A single tryptophan, set on a loop, is the landmark of the site we're looking at. It shares that surface with several glutamates, two lysines and a hydrophobic patch, all belonging to our target, a Sel1 domain repeat-containing protein from Chlorobiaceae.

Here is the target: MMKKSVTFFFCLMLFFGTAIADSREKIEETQLKAEQGNAQAQNKLGVFYEIGLGINQDDREAVKWYRLAAEQGYAEAQFNLGEMYEEGRGVQQDKPTAKAWYREACKNGWECGCKKLKLMDDDDCG

And here is our starting minibinder, 64 residues long: MSEDEAIERLLRILKKARNKLAKSPEARELAKKRFEKALEEVEATDDPEEREAIVEKFYEEVMQ

Here is the predicted structure of the unmutated complex.
Amino acid sequence: MMKKSVTFFFCLMLFFGTAIADSREKIEETQLKAEQGNAQAQNKLGVFYEIGLGINQDDREAVKWYRLAAEQGYAEAQFNLGEMYEEGRGVQQDKPTAKAWYREACKNGWECGCKKLKLMDDDDCG
Amino acid sequence: MSEDEAIERLLRILKKARNKLAKSPEARELAKKRFEKALEEVEATDDPEEREAIVEKFYEEVMQ
């Protein structure tokens, strides 16, 4: 396959890489950045585990990565971690802890955290 | 909308739908396929307005 044509190989890499390999490359890149302490990458890796996107679904792993990002003040991860505690996914359900994380997310500019403190339903958390 | 912003919006849509997706393996697989297609379309265009349309279409497909 690799020996048939350099032109064919390049076409496959470009086209196939954008469709199939992108999620795997994105996961590997995200994991490296997350291990290096990048909070946005840690939050993304948490989402990959929570949904099972390109890797096996695992709520406990999602919580671990969300917590690392949340402890750095990353507001989206603070909100995501709050939801995990509220629903008892990957951790034992603990609504007081969820509320505390929503408060931190709100403080750090994530409006959905503020709305969770007032309302449980927010259409703008897209 | 930049390419990175569109990708972040696609991920947030999947997360918002997580309870629905967790209840149905069929819905989960369909949403993953639609996500992959939306990602490909976002990466294929330079037009910020087209990216916004792609994200909105994905939202409609997943949340309905």
């Amino acid at each position: 396959m690799m020996k048939k044509s350099v032109t064919f190989f390049f076409c496959l890499m470009l086209f196939f890489g954008t469709a199939i390999a992108d999620s795997r490359e994105k996961i590997e890149e995200t994991q490296l950045k997350a291990e290096q302490g990048n909070a946005q990458a840690q939050n993304k890796l948490g989402v990959f585990y929570e949904i099972g996107l390109g890797i096996n679904q695992d709520d406990r792993e999602a919580v671990k990565w969300y917590r690392l990002a949340a402890e750095q003040g990353y507001a989206e991860a603070q909100f995501n971690l709050g939801e995990m505690y509220e629903e008892g996914r990957g951790v034992q359900q603990d609504k007081p802890t969820a509320k505390a994380w929503y408060r931190e997310a709100c403080k750090n500019g994530w409006e959905c955290g503020c709305k969770k403190l007032k309302l449980m339903d927010d259409d703008d958390c897209g | 909308m930049s390419e990175d912003e569109a990708i972040e919006r696609l991920l947030r849509i999947l997360k918002k739908a997580r309870n629905k997706l967790a209840k149905s393996p069929e819905a989960r697989e369909l949403a993953k396929k639609r996500f992959e297609k939306a990602l490909e379309e976002v990466e294929a265009t330079d037009d910020p307005e087209e990216r916004e349309a792609i994200v909105e279409k994905f939202y409609e497909e997943v949340m309905q």

Every structure and outcome here comes from computation, with no assay behind it.

At the outset, the binder's first helix makes most of the contacts. Its Glu8 pairs with target Lys44, its Arg12, Lys15 and Arg18 meet target glutamates, and its Leu11 and Leu14 rest on target Phe48 and Leu53. Each round makes substitutions in the best binder so far, the current lead.

## Round 1: Ile7Glu/Asn19His

Here's what Ile7Glu/Asn19His does to this binder: it raises predicted affinity. On the first helix, Ile7 only grazes target Lys26, whereas Glu7 forms a salt bridge with target Lys44. Binder position 19 has no steady contact before or after. The new charge pair is a plausible explanation, though the substitutions arrive together. We carry both forward.

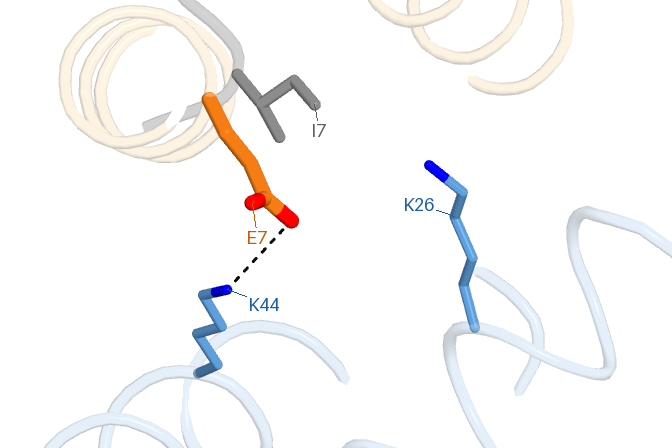
Ile7Glu, with the old side chain in gray, the new one in orange, and target Lys26 and Lys44 in blue. Only one of the repeated predictions is pictured each time, with dashes for its possible hydrogen bonds; a bond that most other predictions lack is treated as absent in the text.

## Round 2: Glu7Lys

The complex with the binder bearing Glu7Lys is predicted to be looser than with the current lead. The bridge to target Lys44 disappears, and Lys7 finds no steady partner. This single change suggests that an acid suits a position near that lysine. We keep Glu7.

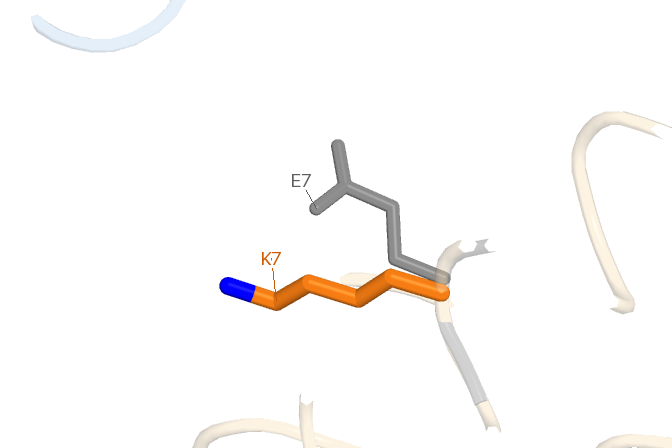
Glu7Lys, with the old binder laid onto the new pose and no target residue near enough to draw.

## Round 3: Arg12Val/Glu43Gln

If we apply Arg12Val/Glu43Gln, predicted binding goes down sharply. In the lead, Arg12 pairs with target Glu76 and lies against our tryptophan, Trp110, while Glu43 on the second helix pairs with target Lys26. Neither replacement carries a charge, which may explain the drop, but the variant can't be placed reliably enough to read its contacts. The lead stays.

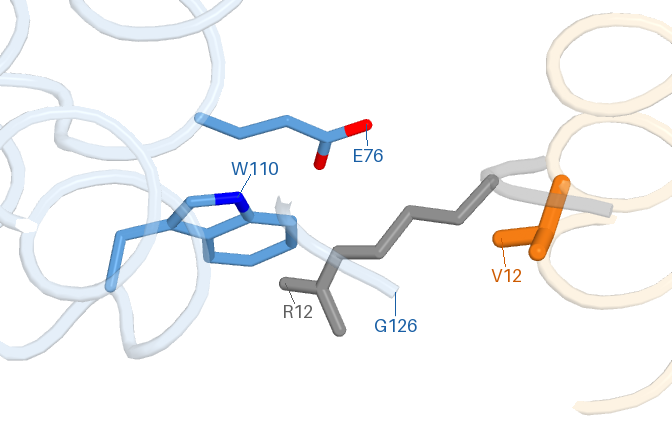
Arg12Val, shown with target Glu76, Trp110 and Gly126.

## Round 4: Glu7Pro/Glu8Arg/Leu11Met/Arg28Gln

Glu7Pro/Glu8Arg/Leu11Met/Arg28Gln is expected to impair binding severely. The lead's Glu7 pairs with target Lys44, Glu8 hydrogen-bonds to target Gln40, Leu11 rests on target Lys44 and Phe48, and Arg28 skims target Ile51. The variant has no dependable placement. Proline may disturb the helix, and Arg8 may repel target Lys44, but we can't apportion blame. We keep none.

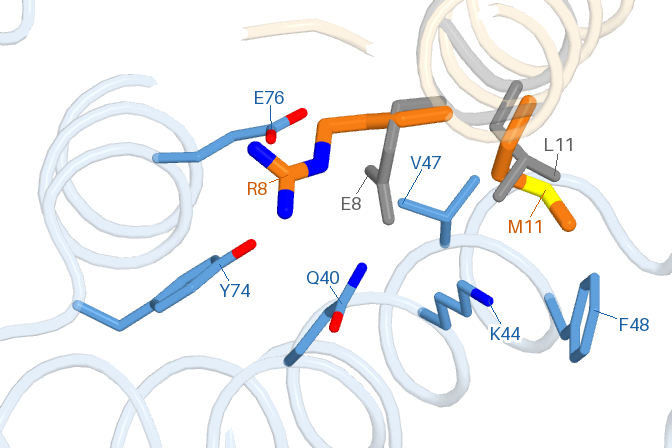
Leu11Met and Glu8Arg, laid onto the earlier design's pose, with target Gln40, Lys44, Val47 and Phe48.

## Round 5: Glu36Phe/Leu39Phe

If the binder undergoes Glu36Phe/Leu39Phe, its complex is predicted to form more readily. Both sit on the second helix. Position 36 trades a hydrogen bond to target Ser23 for packing against target Ser23, Ile27 and Leu53, while position 39 stays against target Lys26. Covering more nonpolar surface plausibly helps, and both phenylalanines join the lead.

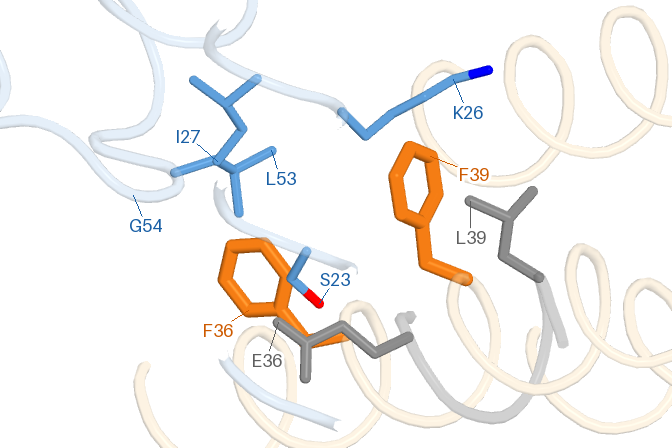
Glu36Phe/Leu39Phe, with target Ser23, Lys26, Ile27 and Leu53.

## Round 6: Glu3Gln/Glu8Ser/Arg18Gly/Phe36Gln

Here's what Glu3Gln/Glu8Ser/Arg18Gly/Phe36Gln does: it lowers computed affinity. Binder position 3 has little contact to lose. But Ser8 gives up the hydrogen bond to target Gln40, Gly18 loses bridges to target Glu50, Glu83 and Glu87, and Gln36 loses the ring's packing. Any of these could matter, and we leave the set behind.

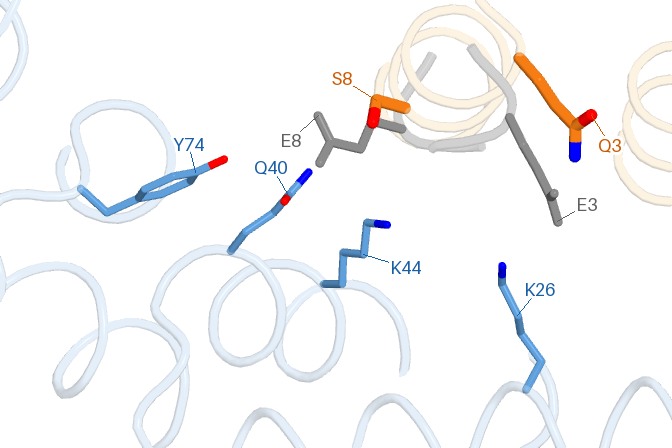
Glu8Ser and Glu3Gln, with target Lys26, Gln40, Lys44 and Tyr74.

## Round 7: Arg12Ile

With Arg12Ile, the modelled complex is likely looser than the current lead's. Isoleucine still leans on target Trp110, but the bridge to target Glu76 goes, as do binder Glu8's contacts with target Gln40 and Lys44. Touching the tryptophan apparently can't replace arginine's reach and charge, so Arg12 stays.

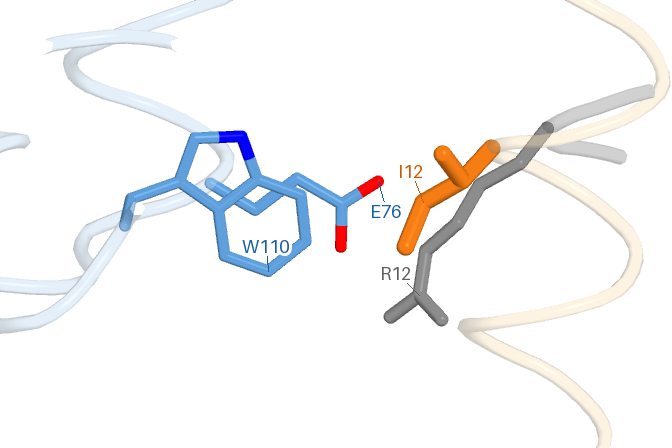
Arg12Ile, with target Glu76 and Trp110.

## Round 8: Asp4Tyr/Lys16Tyr

Apply Asp4Tyr/Lys16Tyr, and binding is predicted to fall steeply. Early in the first helix, Tyr4 keeps a hydrogen bond to target Gln40 but loses aspartate's bridge to target Lys44. Tyr16 loses lysine's hold on the backbone of target Asp124. The whole binder shifts, perhaps because bulky rings fit these polar spots poorly. We discard both.

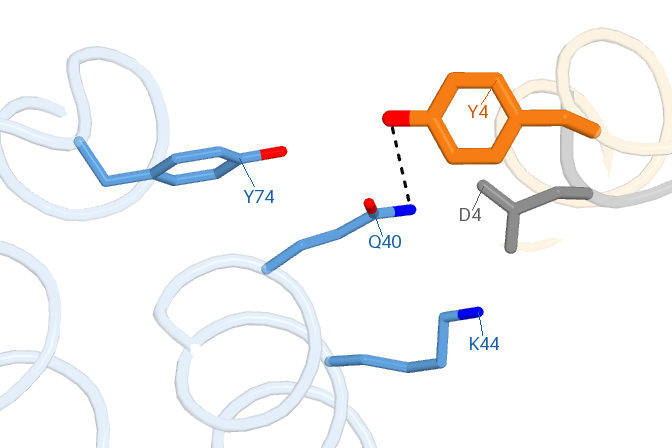
Asp4Tyr, with target Gln40, Lys44 and Tyr74.

## Round 9: Lys15Arg

Lys15Arg is expected to improve binding greatly. On the first helix, lysine already bridges target Glu50 and Glu83 and hydrogen-bonds to target Asn80. Arginine keeps those links, adds a hydrogen bond to target Tyr66, and nestles against target Val47, Glu50 and Asn80 instead of Ile51. Its broad, flat guanidinium group can engage several partners at once, which seems to outweigh the nearby positive charge of target Arg89. Arg15 enters the lead.

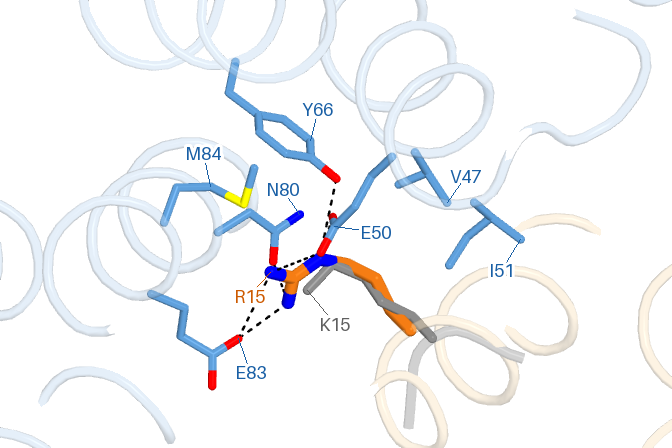
Lys15Arg, with target Val47, Glu50, Tyr66, Asn80 and Glu83.

## Round 10: Asp4Glu/Leu14Ala

If the binder undergoes Asp4Glu/Leu14Ala, the modelled complex forms less readily. Glu4 still hydrogen-bonds to target Gln40, but both it and binder Glu7 lack the earlier bridges to target Lys44. Ala14 hardly reaches target Leu53, where leucine sits snugly. Lost charge pairing or lost hydrophobic cover could be responsible. We take neither substitution.

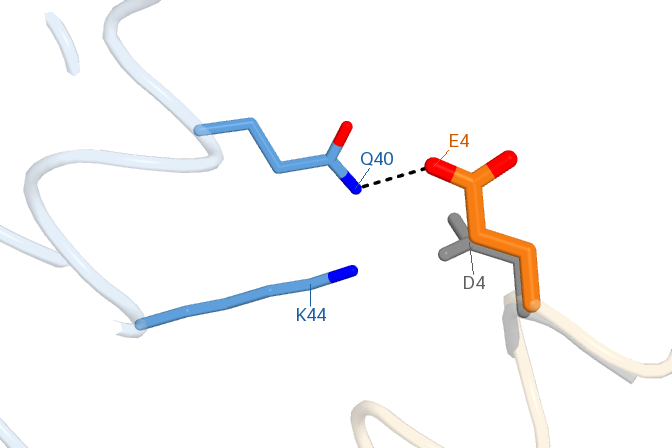
Asp4Glu, with target Gln40 and Lys44.

## Round 11: Arg15Gln/Arg28Ile

Here's what Arg15Gln/Arg28Ile does: it lowers predicted affinity a great deal. Gln15 hydrogen-bonds to target Glu50 and Asn80 but, being neutral, cannot form arginine's salt bridges. On the second helix, Ile28 loses only glancing contacts. That makes position 15 the likelier cause, though it isn't isolated here. The lead holds.

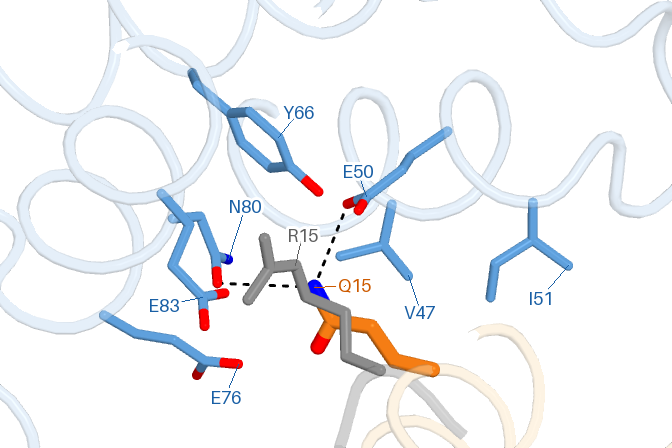
Arg15Gln, with target Val47, Glu50, Asn80 and Glu83.

## Round 12: Arg15Asn/Phe36His

The complex bearing Arg15Asn/Phe36His is predicted to be far looser than the current lead's. Short, neutral Asn15 still touches target Val47, but exchanges arginine's polar network for a hydrogen bond to target Glu76. His36 merely brushes target Ser23 and Leu53. The binder shifts, and its Arg18 picks up target Tyr66 and Asn80, apparently without making up the loss. We drop both.

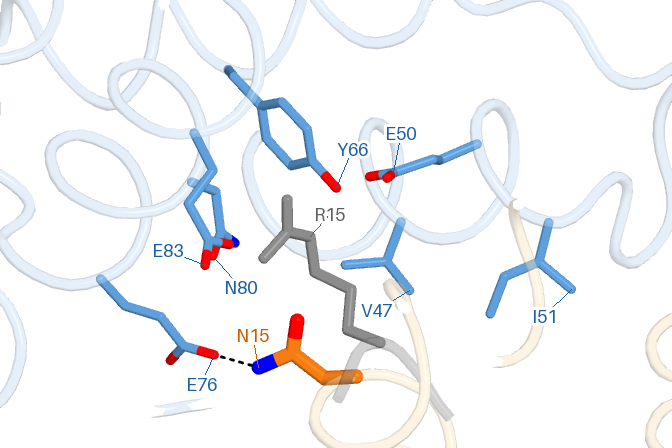
Arg15Asn, with target Val47, Tyr66, Glu76 and Asn80.

## Round 13: Glu7Ile/Arg18Phe/Phe36Glu/Glu60Asp

If we apply Glu7Ile/Arg18Phe/Phe36Glu/Glu60Asp, computed binding goes down. Binder positions 7 and 36 revert to their starting residues, losing the bridge to target Lys44 and the packing against target Ser23 and Leu53. Phe18 swaps salt bridges for contact with target Ile51, while position 60, on the third helix, has no steady partner either way. The reversions could explain the decline. The lead is unchanged.

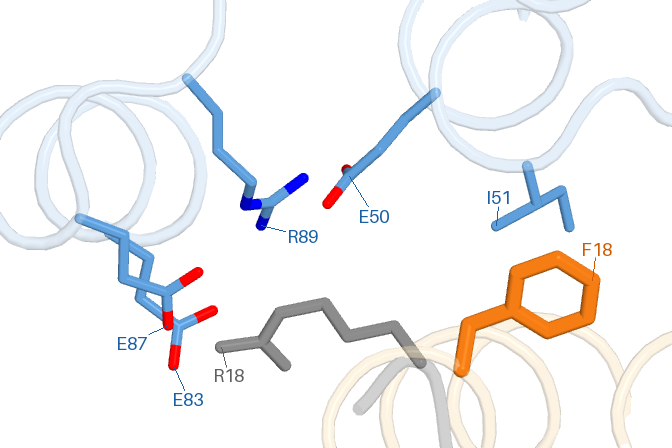
Arg18Phe, with target Glu50, Ile51, Glu83, Glu87 and Arg89.

## Round 14: Arg12His/Lys32Gly

Arg12His/Lys32Gly is expected to impair binding. His12 leaves target Glu76 and Trp110 for Cys125. On the second helix, Lys32 lies along target Ile51, Gly52 and Leu53 and hydrogen-bonds to the Gly52 backbone; glycine keeps almost none of that. Both positions may need a long side chain, and we retain the originals.

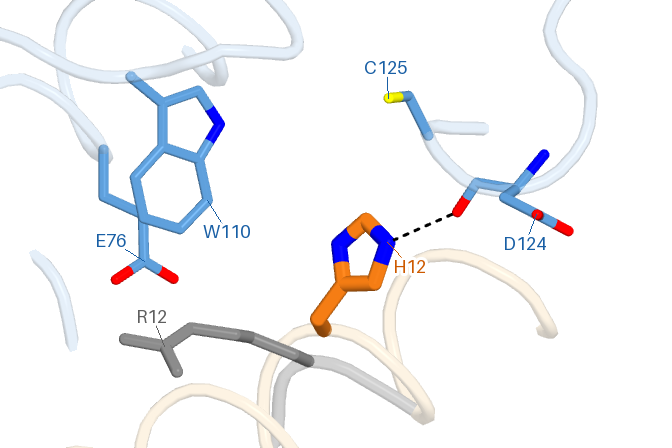
Arg12His, with target Glu76, Trp110, Asp124 and Cys125.

## Round 15: Leu14Asn/Arg15Phe

If the binder undergoes Leu14Asn/Arg15Phe, its complex is predicted to form much less readily. No trustworthy arrangement emerges, so we reason from the lead. Asparagine puts a polar group where leucine meets target Leu53, and phenylalanine offers no charge to target Glu50 and Glu83. Both look mismatched, and neither goes forward.

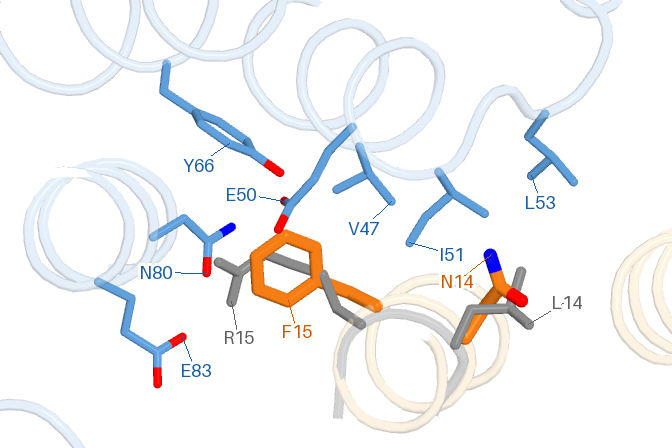
Arg15Phe and Leu14Asn, with target Glu50, Leu53, Asn80 and Glu83.

## Round 16: Glu8Asp/Arg18Tyr/Phe35Tyr/Lys57Arg

Here's what Glu8Asp/Arg18Tyr/Phe35Tyr/Lys57Arg does: it raises predicted affinity. Asp8 keeps the hydrogen bond to target Gln40 and bridges target Lys44, as binder Asp4 and Glu7 lose their bridges to it. Tyr35 stays against target Leu53, and position 57, on the third helix, makes no steady contact.

Tyr18 gives up arginine's salt bridges, sheds a positive charge near target Arg89, and settles on target Ile51, while binder His19 now hydrogen-bonds to target Glu50. So Arg18's bridges appear dispensable here. Still, Phe18 also meets target Ile51 in a set that fares worse, and no single substitution can take the credit. We keep all four.

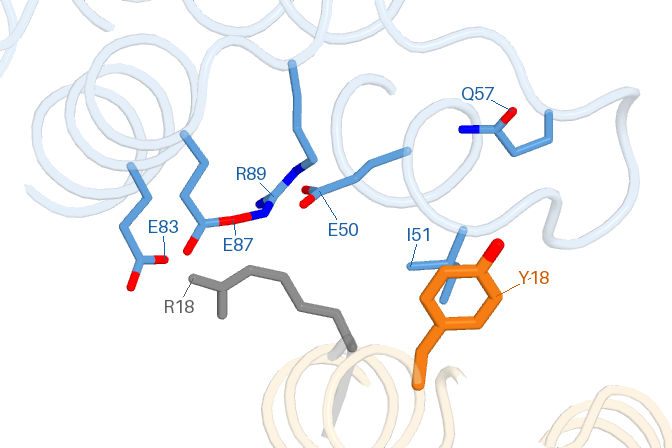
Arg18Tyr, with target Glu50, Ile51, Glu83, Glu87 and Arg89.

## What this target wants

That lead is our best design, with a confidently modelled interface and far better predicted binding than the start. It carries Ile7Glu/Glu8Asp/Lys15Arg/Arg18Tyr/Asn19His/Phe35Tyr/Glu36Phe/Leu39Phe/Lys57Arg.

Here is its sequence: MSEDEAEDRLLRILRKAYHKLAKSPEARELAKKRYFKAFEEVEATDDPEEREAIVERFYEEVMQ

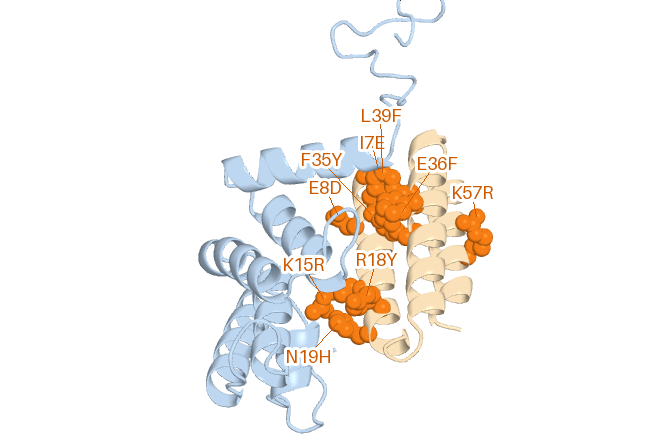
The whole final complex, with the target pale blue, the binder pale orange, and side chains that differ from the start as orange spheres.

Above all, the predictions favor two arginines on the binder's first helix, each supported by a single substitution. Arg15 engages target Glu50, Asn80 and Glu83, and Arg12 spans target Glu76 and Trp110. They also favor acids at binder positions 7 and 8, near target Lys44, although which one makes the bridge can change.

Around those charges, on the less direct evidence of combined substitutions, they favor hydrophobic cover. Binder Leu11, Leu14 and Tyr18 lie over the patch of target Val47, Phe48, Ile51 and Leu53, and aromatic rings at binder positions 35, 36 and 39 cover target Leu53, Ser23 and Lys26. Binder Lys32 holds the target's backbone at Ile51 and Gly52, and binder Glu43 pairs with target Lys26.

The predictions discourage neutral replacements at binder positions 12 and 15 and a positive charge at 7. More tentatively, they warn against cutting back the side chains at 14 and 32, or putting a polar residue at 36.